The target is a UBC core domain-containing protein from the Terrabacteria group. Its site is a largely helical surface, with a hydrophobic centre bordered by charged side chains and loops.

Target sequence: MGVAKMSAWRTDQRMRLAAEAEVLKTELPHFTWYDEASATNATIRGEHTTTAGNTYRLCLHVTSNFPNSLPGLYVTSPCPLVGYGGKTIQSYGTSHTMHVWKPDWDNYAKLCHWKEEFWSPSNTLLSVLMKGMLWLEAFEVHCKTGKSIDEYSLNFR

The starting design is an 80-residue minibinder: DDDKDDDELFEFFKIIFDIMDLLAEGRGDNNEFSEEEMKILDELMDFIEEFFEKLKNSAVAGEVRGVLRIFFKYLALVLK

The binder's first and third helices cover target Leu134, Ala138, Val141 and Tyr152, with salt bridges around the edge. All structures and outcomes here are model-based predictions, untested by experiment.

Round 1 puts lysine in place of binder Arg27, in the first helix, and the variant is predicted to keep about the starting affinity. Arginine grazes target Ser122, while lysine finds no lasting partner. Binder Phe10 and Phe17 lose contact with target Glu151 and Tyr152 respectively, at no apparent cost. Arg27 stays.

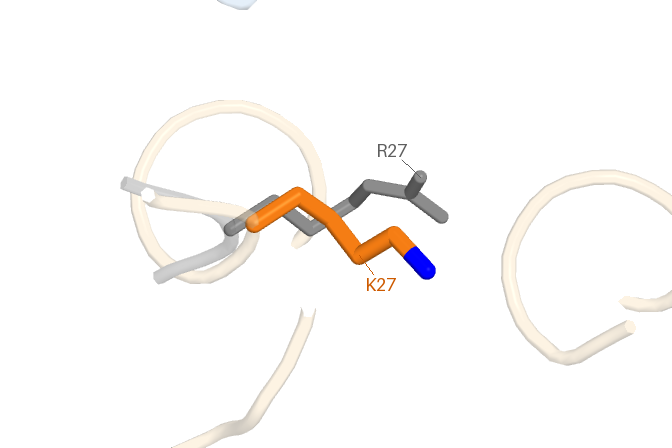
Lysine (orange) in place of Arg27 (gray), with the old binder laid onto the new pose and no target residue (otherwise blue) near enough to draw. The close-ups each come from a single predicted structure, whose polar contacts are dashed; the text goes by what most predictions agree on, which may be fewer bonds.

Round 2 tries glutamate in place of binder Ala24, also in the first helix, and the modelled variant is seemingly a stronger binder. Glutamate keeps alanine's contact with target Trp114 and adds a salt bridge to target Lys131, the likely source of the gain. Target Leu134 now meets binder Phe71 instead of Phe17. Glu24 is carried forward.

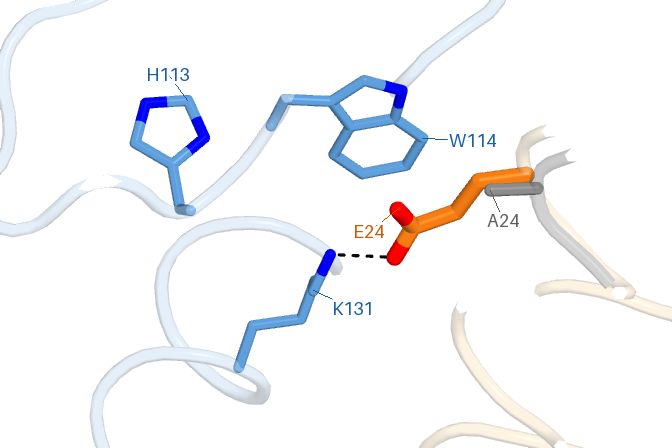
Glutamate in place of Ala24, with target His113, Trp114 and Lys131.

In round 3, tyrosine in place of binder Glu24 is expected to make binding far inferior to that of the best design so far. The variant cannot be placed reliably on the target. Losing the bridge to target Lys131 seems only part of the reason, since alanine manages without it; the ring may be too bulky beside target Trp114.

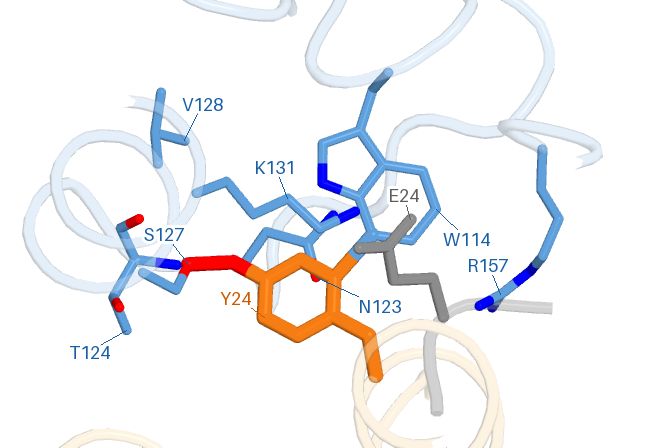
Tyrosine in place of Glu24, with target Trp114, Ser127 and Lys131.

Round 4 combines leucine in place of binder Phe17 with glutamine in place of Gly66, and the computed verdict on binding is much worse. Phe17 normally rests against target Ala138 and Tyr152, while Gly66, in the third helix, skims target Thr51. No dependable complex emerges. Leucine may underfill the ring's space, or glutamine may crowd a close approach.

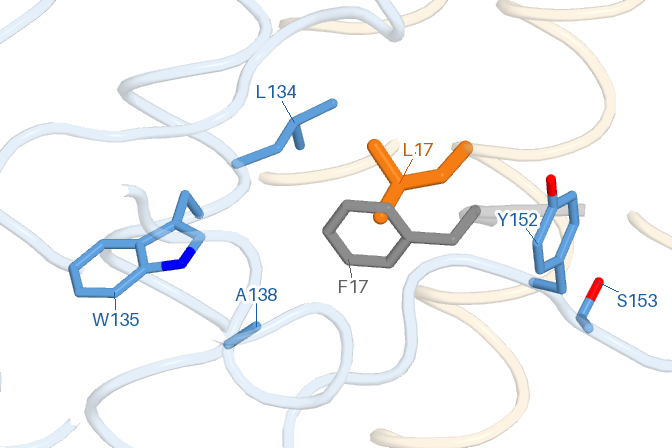
Leucine in place of Phe17, with target Leu134, Ala138 and Tyr152.

With isoleucine in place of binder Leu9 and glutamate in place of Lys14, the round 5 variant is predicted to lose affinity. Position 9 still touches target Val141, but position 14 leaves target Glu151 and Tyr152 for Ser153, close to the negative Asp150. The binder shifts, losing its Glu24 salt bridge and some packing by Phe13 and Phe17. Charge repulsion is plausible, though neither edit is isolated.

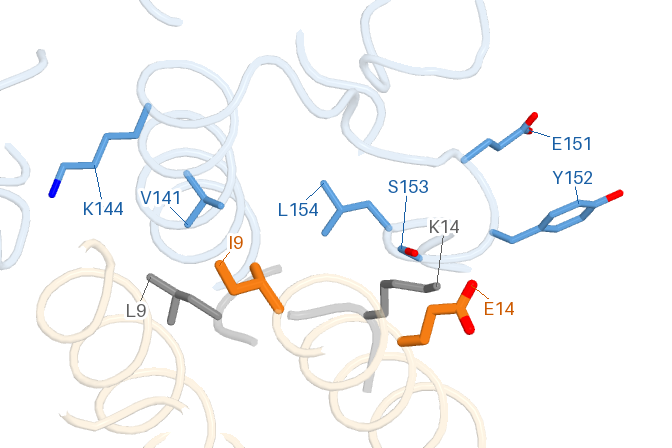
Isoleucine in place of Leu9 and glutamate in place of Lys14, with target Val141, Glu151, Tyr152 and Ser153.

Round 6 models aspartate in place of binder Glu25, giving an apparently weaker binder. Glutamate lies against target Phe118, whereas aspartate forms a salt bridge with target Arg157. The longer side chain's packing on the ring may be worth more than the new charge pair.

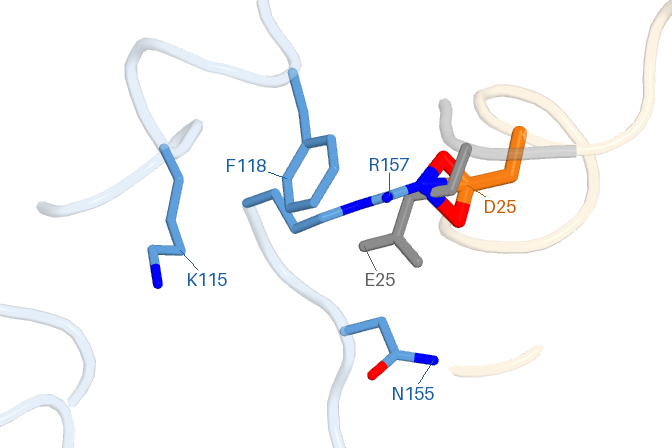
Aspartate in place of Glu25, with target Phe118 and Arg157.

In round 7, glutamine in place of binder Asp6 leaves predicted binding on par with the best design so far. Aspartate, early in the first helix, forms a salt bridge with target Lys144 and touches Thr145; glutamine simply leans on that lysine. This peripheral charge seems dispensable, but Asp6 stays.

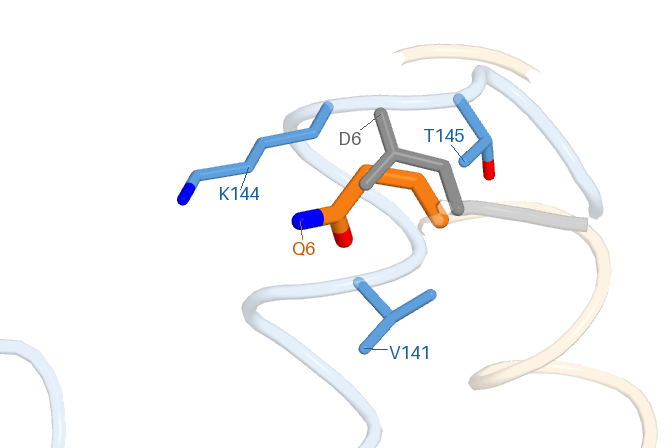
Glutamine in place of Asp6, with target Lys144 and Thr145.

Round 8 puts isoleucine in place of binder Phe71, in the third helix, and computed binding worsens sharply. Both side chains touch target Leu134, and binder Phe17 even regains that contact, so the contacts do not explain the loss. The ring may support the binder's own core in a way that a smaller, beta-branched residue cannot.

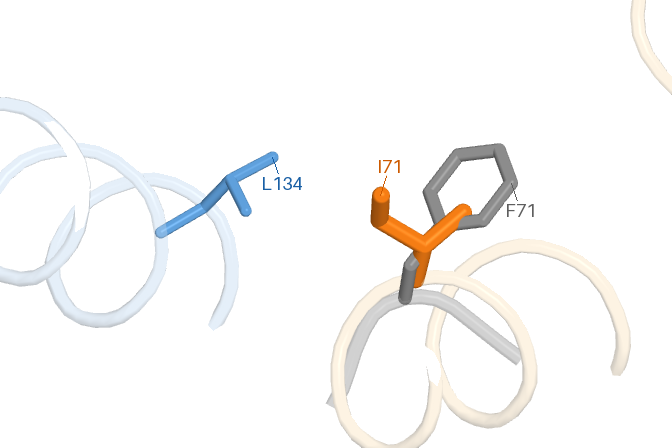
Isoleucine in place of Phe71, with target Leu134.

The round 9 variant, with tyrosine in place of binder Glu24 and histidine in place of Ile70, is expected to lose much of its affinity. Ile70 normally lies against target Leu134 and Glu137, but the variant has no trustworthy bound arrangement. Tyr24 alone is already very damaging, so little can be learned about the more polar histidine.

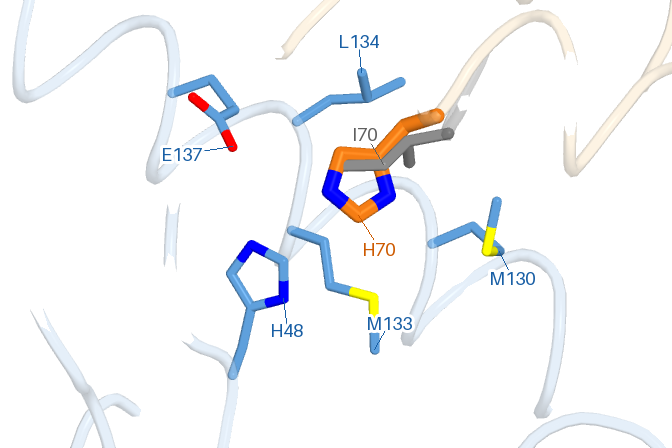
Histidine in place of Ile70, with target Met130, Met133, Leu134 and Glu137.

Round 10 brings asparagine in place of binder Glu8 and valine in place of Phe10, and the modelled variant seems to bind about as well. Position 8 has no stable target contact either way. Valine keeps phenylalanine's contacts with target Lys147 and Tyr152 but drops Glu151, while binder Phe17 picks up target Leu154. A smaller hydrophobic residue apparently suffices here. Neither edit is kept.

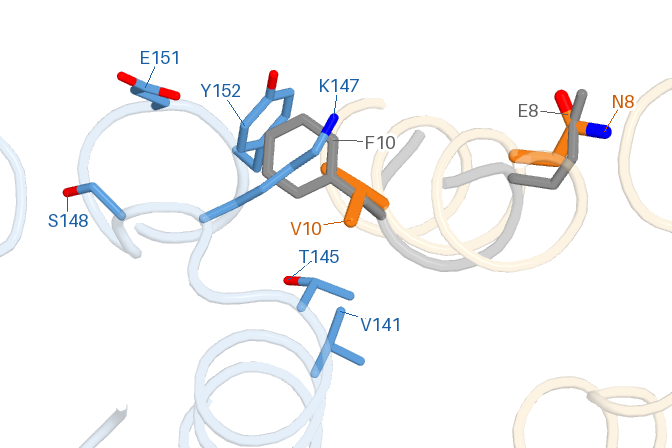
Asparagine in place of Glu8 and valine in place of Phe10, with target Lys147, Glu151 and Tyr152.

In round 11, tyrosine in place of binder Lys14 makes predicted binding inferior to that of the best design so far. Tyrosine retains target Tyr152, trades Glu151 for Asp150 and hydrogen-bonds to the backbone of Ser148. Together with round 5, this suggests that a positive charge suits this acidic stretch of the target.

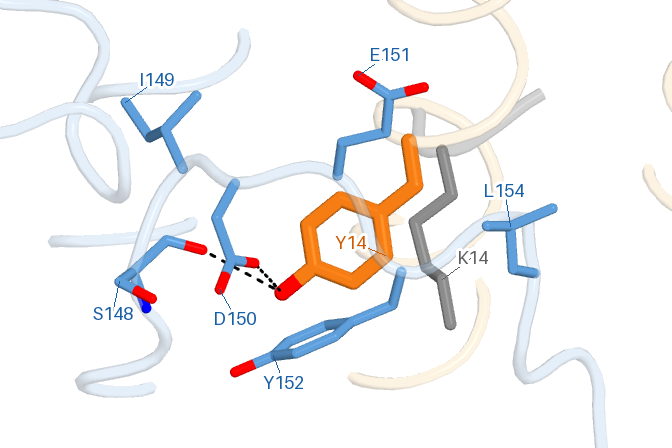
Tyrosine in place of Lys14, with target Ser148, Asp150, Glu151 and Tyr152.

For round 12, with glutamate in place of binder Phe17, the computed verdict on binding is far worse. The ring's packing on target Ala138 and Tyr152 gives way to a complex too uncertain to interpret. Burying a carboxylate in this hydrophobic patch is probably costly, as is removing the ring.

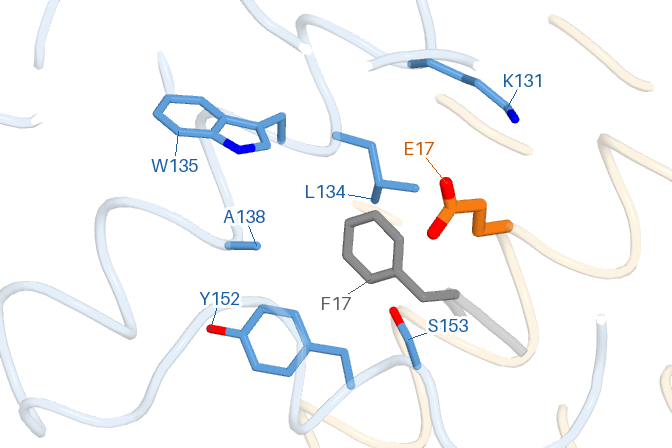
Glutamate in place of Phe17, with target Leu134, Trp135, Ala138 and Tyr152.

Round 13 sets phenylalanine in place of binder Glu24, and affinity is predicted to fall steeply. Where glutamate engages target Trp114 and Lys131, this variant finds no reliable fit. Since phenylalanine fares like tyrosine, the ring is a likelier problem than the hydroxyl.

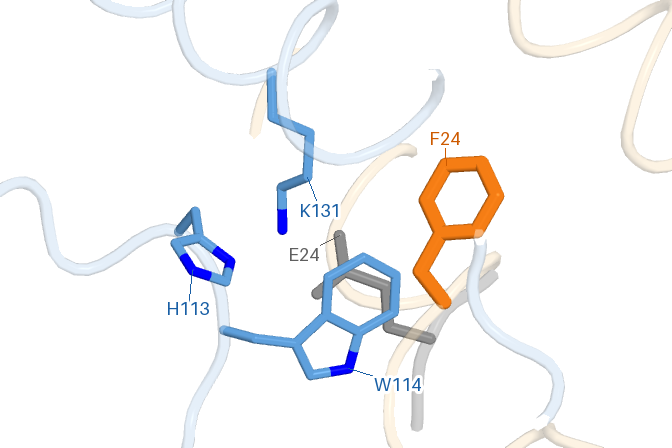
Phenylalanine in place of Glu24, laid onto the earlier design's pose, with target His113, Trp114 and Lys131.

Round 14 models alanine in place of binder Val67, in the third helix, and the variant is seemingly a stronger binder. Valine presses on target Glu137, while alanine only brushes target Leu134, and binder Phe17 gains target Trp135. Less bulk may let the helices settle against the target, and alanine also favors helix formation. Ala67 is carried forward alongside Glu24.

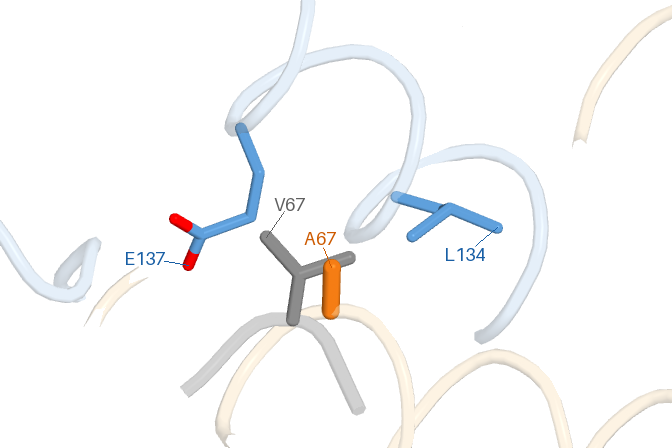
Alanine in place of Val67, with target Leu134 and Glu137.

In round 15, lysine in place of binder Arg27 and proline in place of Gly62 are expected to leave binding inferior to that of the best design so far. Lys27 grazes target Thr124, and Pro62 adds faint contacts with target Glu137 and Lys144 to glycine's with Thr51. The binder shifts, gaining some contacts but losing packing through Phe10 and Lys14. Helix distortion by proline is the likelier cause, as the lysine alone is neutral in the starting design.

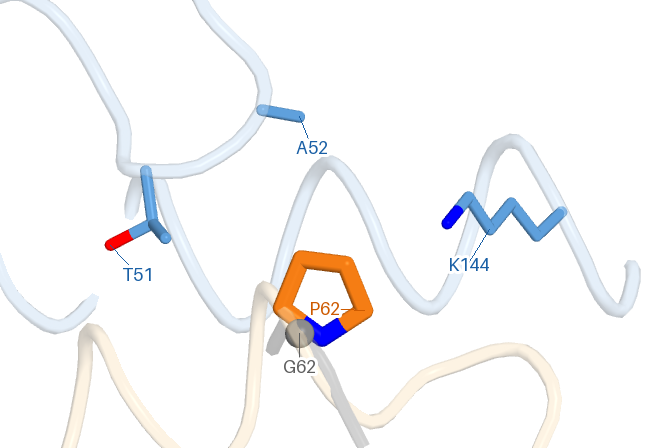
Proline in place of Gly62, with the old binder laid onto the new pose, near target Thr51, Ala52 and Lys144.

Round 16 pairs glutamate in place of binder Asp21 with alanine in place of Gly28, and computed binding improves. Asp21 hardly reaches target Ser153, whereas glutamate forms a salt bridge with target Lys115 and meets Phe118. Ala28 also rests on that ring, where glycine has no steady contact. Binder Arg27 gains hydrogen bonds to target Ser122 and Asn123, and binder Lys14 contacts target Glu151. Longer reach and a steadier first helix may both help, but their shares cannot be separated. Both edits are kept.

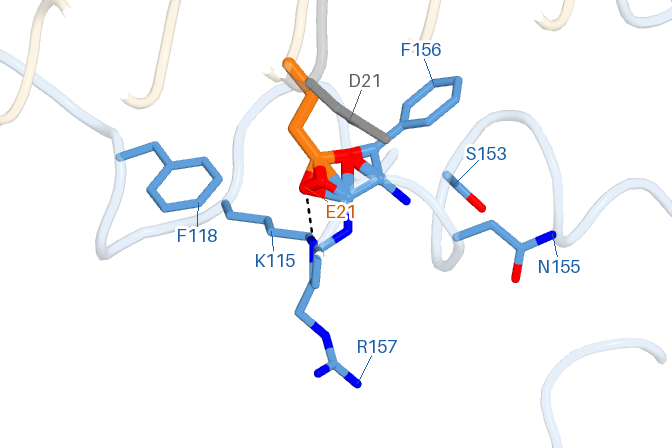
Glutamate in place of Asp21, with target Lys115, Phe118 and Ser153.

The best design overall carries Glu21, Glu24, Ala28 and Ala67. It is predicted to bind far better than the start, with a confidently modelled interface.

Final sequence: DDDKDDDELFEFFKIIFDIMELLEEGRADNNEFSEEEMKILDELMDFIEEFFEKLKNSAVAGEVRGALRIFFKYLALVLK

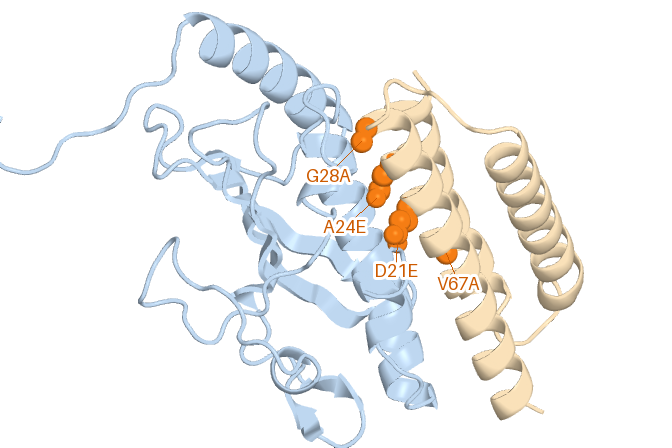
The whole final complex, with the target pale blue, the binder pale orange and side chains that differ from the start as orange spheres.

The predictions favor a hydrophobic centre in which binder Phe13, Phe17, Met20, Ile70 and Phe71 cover the target from Met130 to Val141, along with Tyr152. The evidence for keeping a ring is strongest at binder positions 17 and 71, while position 67 does better with alanine than valine. Around that centre, they favor binder Glu24 against target Lys131, binder Lys14 near target Glu151, and binder Glu25 on target Phe118, joined by the binder's Glu21 and Ala28 as a pair. Binder positions 6, 8 and 10 appear more tolerant.

In the binder, the predictions disfavor aromatic rings at 24, an acid at 17, isoleucine at 71, a shorter acid at 25, loss of the lysine at 14 and probably proline at 62.